Designing a minibinder against LolB

The target is the outer-membrane lipoprotein LolB from Tibeticola.

Target sequence: MKRRCWLLAAGGMLLVGCATTPRPDTIQPALGRHNHWQGRFALRVDDGQDQAFYAPFELHGNMQEAWLRLYSPIGTVLAELRWGPGGAQLNRDGRIELYDSPESMSEALLGTRIPFAAWFDWLDGIPTEAPGWAVDLANYPMGRLHAVRTDPQPSVDLRIILEDARSS

Starting binder: MSEEERREWRRRVFLIFLREYLRMLERRRRRGGEGEMDPEEEEMMAESARNALLMLIREEERRRRQ

Predicted complex (target, then binder):
């Protein structure tokens, strides 16, 4: 363990002889239901193609009507998945394609069907079942979740770091 | 979206990610060490970068054989 200024955090300090810089406050997910989330995700599809995807994201809405934006690290919108009563629409590079469902959009773009109904609940800390998926919400109070699909193949690994969750 | 369009989009996205990941690592090196990033996030990004590199190398090897 280093004796130097780099220490763990929290308010209040230390110390005789050494000062540390306080860390910025981390946003923890608020209790209850939300309709807007921001964070980052990593998705890996174990299909022999080394498919891995990491992106900042912004999600708004609910299972019936929502949009999901994926960003580059510098804030450019890489893609937007939008759905509602009128259908599902993928926008990337200024091209719009229509899909039957949000799941078919995620399959086309990311290589796997995302179980959005469960995903909305997982982002709220609710461990709703999705066939073939196992979700680990033990670290949800720290804004972390991890979900793995083992059925059907190929297997899928999804990790999320939440930075913000809001109710309106 | 065609299979070729999907591959091209993903290649471009992976290259953008890798460039920014390498820039991040260089900024941390100049600051002299282990940093301000949560270790779990750091592992997540490193894993994603490794897989993106492997995909790009595999694609390059296929192009050279064709």
């Amino acid at each position: 363990m280093k004796r130097r200024c780099w220490l763990l955090a929290a308010g209040g300090m230390l110390l005789v002889g050494c000062a540390t810089t306080p860390r910025p406050d981390t946003i923890q997910p608020a209790l209850g239901r939300h309709n807007h989330w921001q964070g980052r995700f990593a998705l890996r599809v174990d299909d022999g193609q080394d498919q891995a995807f990491y992106a900042p994201f912004e999600l708004h809405g609910n299972m019936q009507e929502a949009w999901l934006r994926l960003y580059s690290p510098i804030g450019t919108v890489l893609a937007e998945l939008r759905w509602g009563p009128g259908g599902a629409q993928l926008n990337r590079d200024g091209r719009i394609e229509l899909y039957d469902s949000p799941e078919s959009m995620s399959e086309a773009l990311l290589g796997t069907r995302i179980p959005f109904a469960a995903w909305f609940d997982w982002l709220d800390g609710i461990p709703t079942e999705a066939p073939g998926w196992a979700v680990d919400l033990a670290n949800y109070p720290m804004g972390r979740l991890h979900a793995v699909r083992t059925d059907p193949q190929p297997s899928v690994d999804l990790r999320i770091i939440l930075e913000d969750a809001r109710s309106s | 979206m065609s299979e070729e369009e999907r591959r091209e989009w993903r290649r471009r996205v992976f290259l953008i990610f890798l460039r920014e990941y390498l820039r991040m690592l260089e900024r941390r090196r100049r600051r002299g060490g282990e940093g301000e990033m949560d270790p779990e996030e750091e592992e997540m990004m490193a894993e994603s970068a490794r897989n993106a590199l492997l995909m790009l190398i595999r694609e390059e090897e296929r192009r050279r054989r064709q």

Nothing was measured in a lab: every structure and outcome here is computed.

1. In the binder's second helix, L54 rests against target D50 and R62 grazes target Q49. What does L54R/R62S do? Prediction: binding is essentially unchanged, and the starting design remains the running best. R54 adds a salt bridge to D50 while S62 makes no lasting contact, so the effects may be small or may cancel.

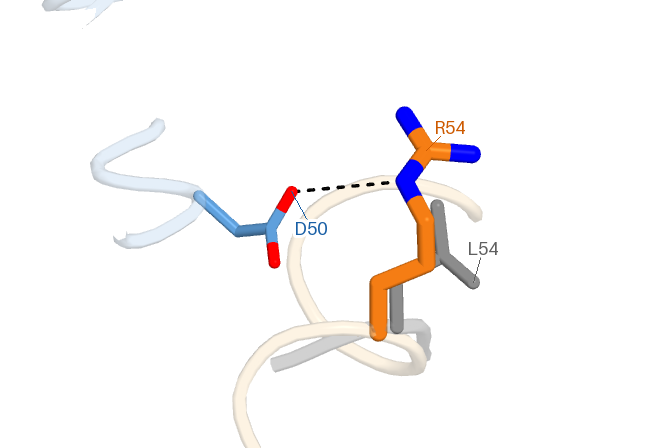
L54R beside target D50, with the old side chain gray, the new one orange and target residues blue. In every panel, a dashed line is a polar contact in that particular model; the text follows the consensus of the predictions, so the two can differ.

2. In the first helix, W9 lies against target F53, L78, R92 and L109, and V13 against F53 and L78. How does W9D/V13L fare? Prediction: it scores below the running best. The binder shifts, and D9 pairs with R92 but sits near the target's acidic E97. Although L13 reaches L109, it probably cannot replace tryptophan's broad hydrophobic surface.

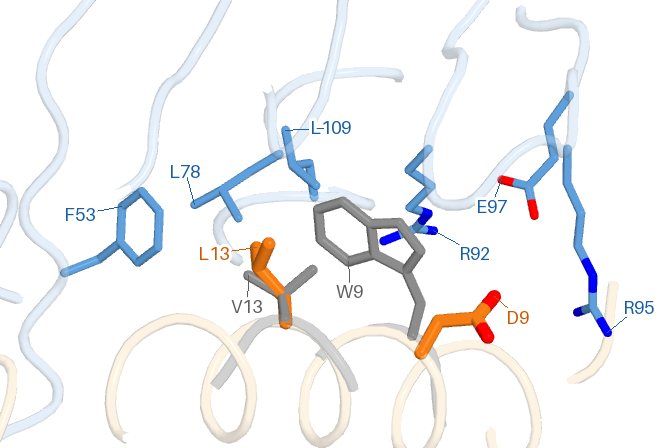
W9D/V13L with target F53, L78, R92 and L109.

3. First-helix I16 brushes target S72 and P73, and L54 touches target D50. What follows from I16E/L54R? Prediction: this mutant comes out ahead and becomes the running best. R54 again bridges to D50, while E16 makes only light contacts. Since L54R brought no gain alongside R62S, its partner edit seems to matter; glutamate may suit a mostly exposed position.

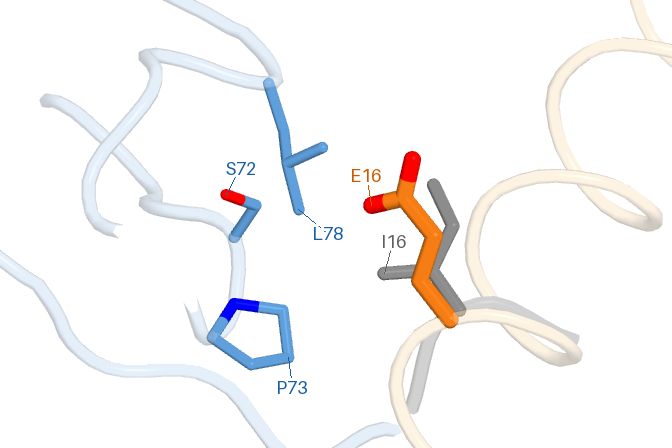
I16E near target S72, P73 and L78.

4. First-helix F17 contacts target Y54, A55, P56, S72, P73 and L78, while second-helix S48 skims target A52 through Y54. What about F17H/S48A? Prediction: it is predicted to bind worse. H17 hydrogen-bonds to the Y54 backbone but touches only F53 and Y54, and A48 remains a light contact. A smaller, more polar ring probably fills this hydrophobic site less well.

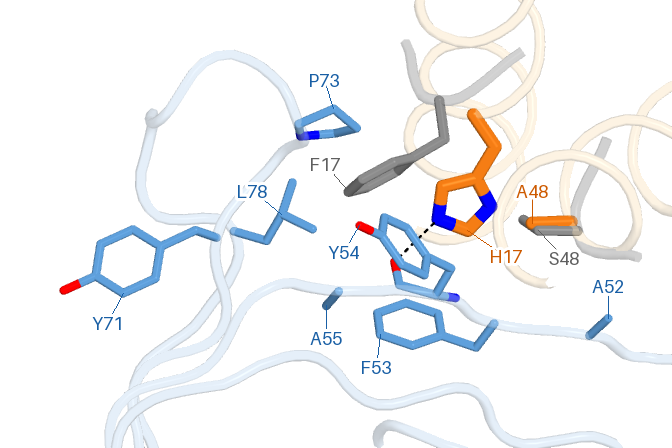
F17H/S48A with target F53, Y54, P73 and L78.

5. E36, in the binder's connecting loop, grazes target R23, and second-helix N51 leans on target A52. Where does E36L/N51D land? Prediction: far below the running best, with no reliable placement on the target. Aspartate might be repelled by the target's D50, or leucine might disfavor the loop; the edits cannot be separated.

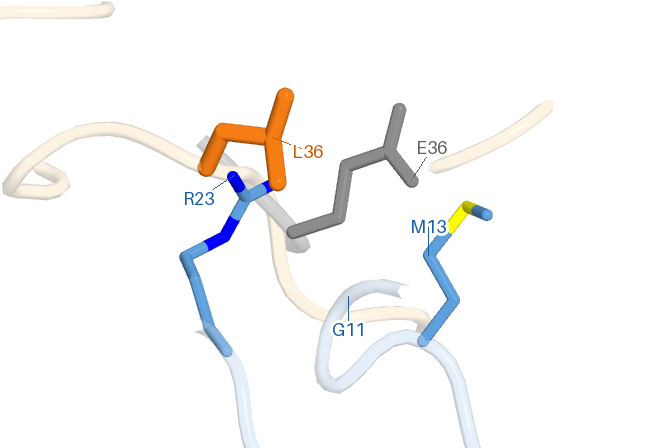
E36L with target G11, M13 and R23.

6. Loop residue E34 has no lasting target contact, and second-helix R58 forms a salt bridge with target D50. What is the effect of E34S/R58H? Prediction: predicted binding is reduced. Neither new residue holds on to the target. Histidine is shorter and mostly uncharged, so the missing salt bridge is a plausible cause.

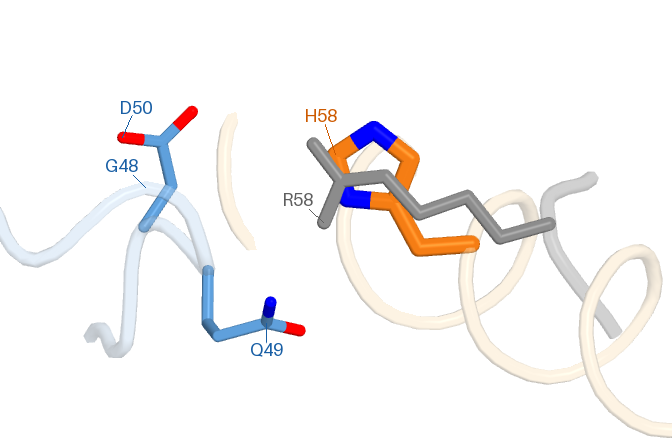
R58H near target Q49 and D50.

7. In the first helix, R6 sits near the like-charged target R92, and E20 lies against target P73. How does R6Q/E20K compare? Prediction: it comes out far behind, and no dependable complex emerges. Removing a repulsion sounds helpful, so the earlier contacts offer little explanation; reversing the charge at position 20 could contribute.

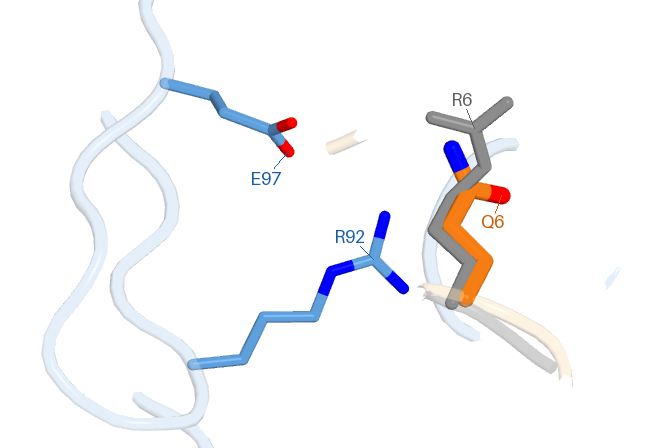
R6Q with target R92 and E97.

8. Loop residue M37 stays clear of the target, while N51 touches target A52. What happens with M37E/N51F? Prediction: the mutant scores below the running best. F51 spreads across target R44, D50 and A52, and E37 makes no lasting contact. A bulky hydrophobic ring may be a poor match for those charged neighbors.

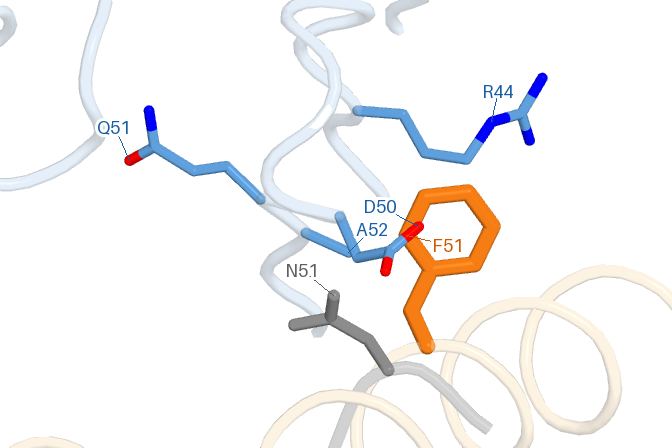
N51F with target R44, D50 and A52.

9. W9 now contacts target L78, R92, D93 and L109, and E36 brushes target R23. What comes of W9L/E36Y? Prediction: predicted binding is greatly reduced, and the binder's position becomes uncertain. Leucine may be too small to stand in for tryptophan, but losing the loop glutamate could matter as well.

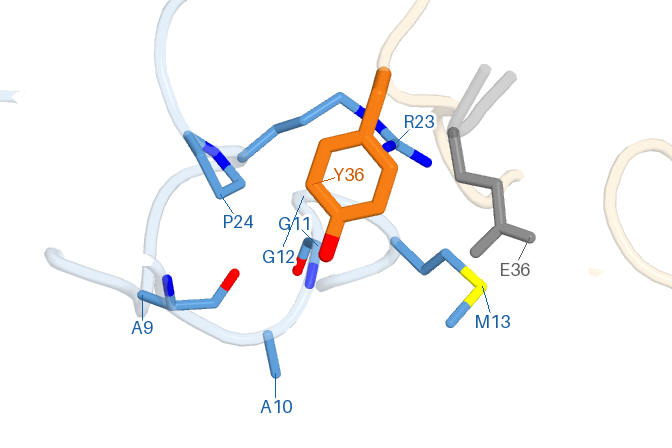
E36Y with target M13, R23 and P24.

10. First-helix R12 makes a salt bridge with target D93, and M37 has no stable target partner. How does R12F/M37L do? Prediction: it falls behind in the prediction. The binder moves, F12 only grazes target L78, and L37 remains unengaged. Trading a charge pair for so little hydrophobic contact is the likely cost.

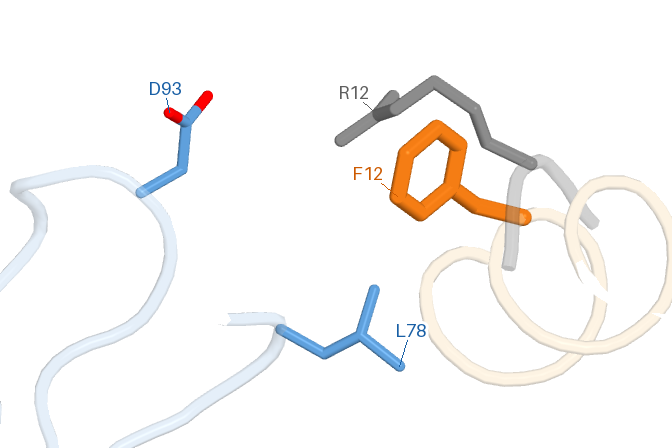
R12F with target L78 and D93.

11. First-helix F14 rests on target A52 and F53, and second-helix E40 pairs with target R144 and R159. What does F14Y/E40L do? Prediction: it scores about level with the running best and is not kept. Y14 hydrogen-bonds to the A52 backbone, and L40 lies against target R144 and I161. These contacts may offset the lost salt bridges.

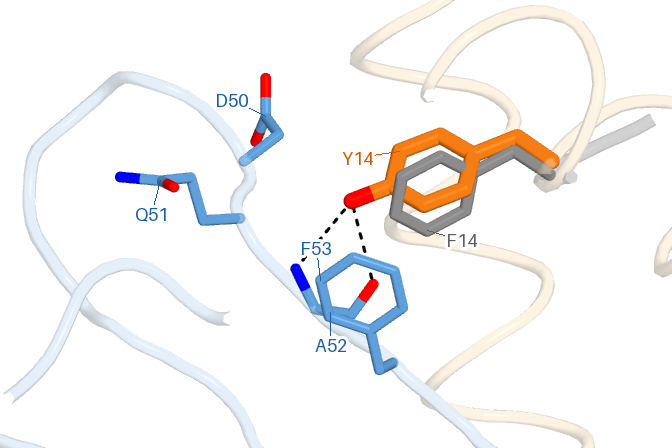
F14Y with target A52 and F53.

12. F17 occupies the site around target Y54 and P73. Second-helix E41 touches target I161, pairs with target R40 and hydrogen-bonds to Y54. What follows from F17Y/E41M? Prediction: it is predicted to bind far worse, without a trustworthy bound arrangement. Methionine cannot reproduce glutamate's polar bonds, and tyrosine's hydroxyl may fit badly in a hydrophobic site; either could be responsible.

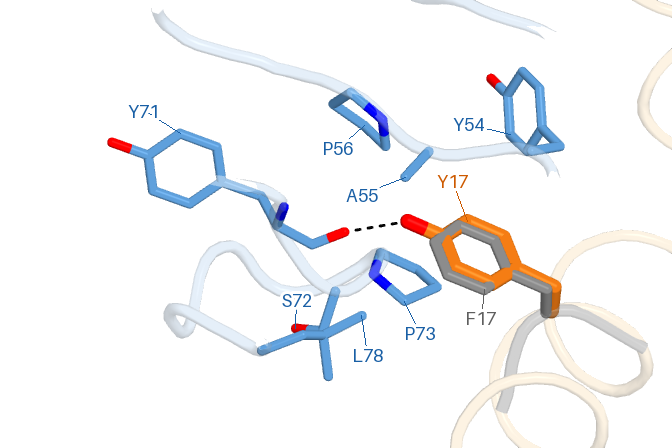
F17Y with target Y54, P56, P73 and L78.

13. In the second helix, N51 contacts target A52 and M55 grazes target D50. How does N51S/M55Q fare? Prediction: predicted binding is improved, making this the running best. S51 hydrogen-bonds to the backbone of D50 and A52, while Q55 makes only light contacts. A small hydroxyl side chain seems suited to this stretch of backbone, though Q55 may share the credit.

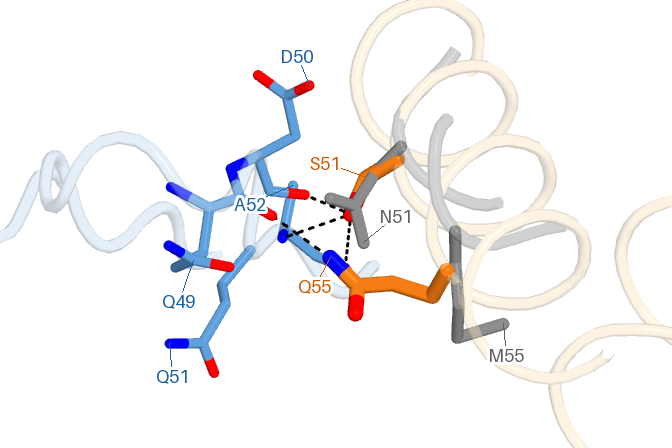
N51S/M55Q with target D50, Q51 and A52.

14. R6 now lies against target R92 and pairs with target E97, while E36 has no lasting contact. What about R6K/E36Y? Prediction: the mutant scores far below the running best and cannot be placed reliably. Lysine keeps the charge, so contacts explain little. Every mutant altering R6 or E36 has fallen sharply, though always with a second edit present.

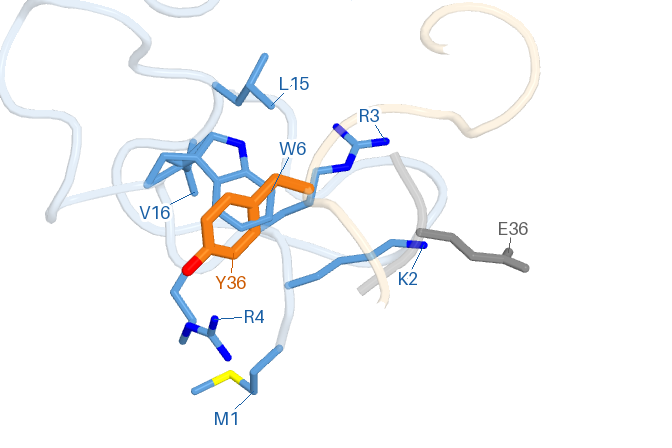
E36Y with target R3, R4 and W6.

15. E16 rests on target P73 and I74, and S51 bonds to the backbone of target D50 and A52. Where does E16L/S51M land? Prediction: it comes out behind. L16 touches target S72 instead. M51 reaches target R44 but loses the hydrogen bonds, suggesting, as F51 did, that hydrophobic bulk suits this spot poorly.

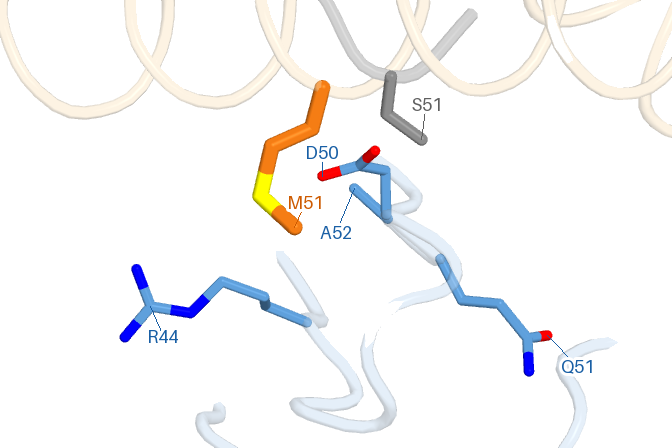
S51M with target R44, D50 and A52.

16. Loop residue G35 has no lasting target contact, while S48 touches target F53 and Y54 and hydrogen-bonds to the Y54 backbone. What does G35P/S48A do? Prediction: it scores above the running best and replaces it. A48 keeps the packing without the hydrogen bond, and P35 stays off the target. Alanine may steady the helix and proline the loop. The earlier loss with F17H/S48A may therefore reflect histidine.

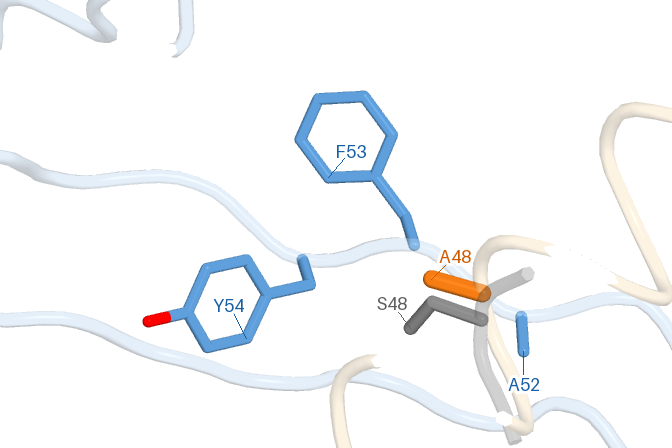
S48A with target A52, F53 and Y54.

The overall best carries I16E/G35P/S48A/N51S/L54R/M55Q and is predicted to bind far better than the start, with a confidently modelled interface.

Final binder: MSEEERREWRRRVFLEFLREYLRMLERRRRRGGEPEMDPEEEEMMAEAARSALRQLIREEERRRRQ

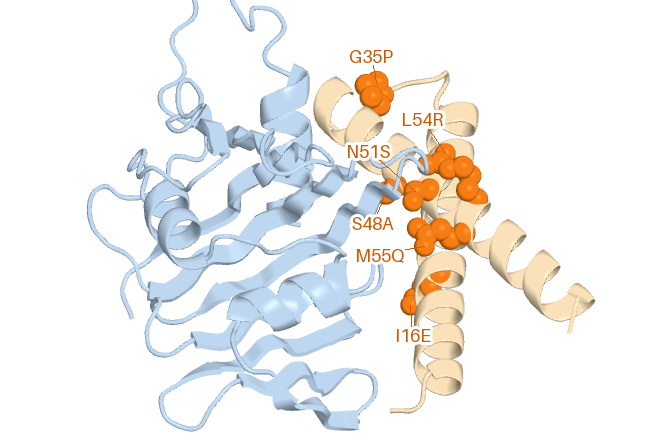
The final complex, with the target pale blue, the binder pale orange and changed side chains as orange spheres.

The predictions favor hydrophobic anchors edged by complementary charges. Binder W9 supplies a large aromatic surface for target L78 and L109, and F17, M44 and M45 gather around target Y54. Acidic E41 and E47 meet target R40 and R44, basic R12 meets target D93, and basic residues at binder positions 54 and 58 appear to suit target D50. Small side chains are favored at binder positions 48 and 51, with a hydroxyl at 51 to reach the target backbone, while positions 14 and 40 tolerate some change.

Because edits came in pairs, the cautions are tentative. The predictions argue against shrinking W9, making F17 more polar, placing bulk or negative charge at position 51, and replacing R6, R12, E20, E36, E41 or R58.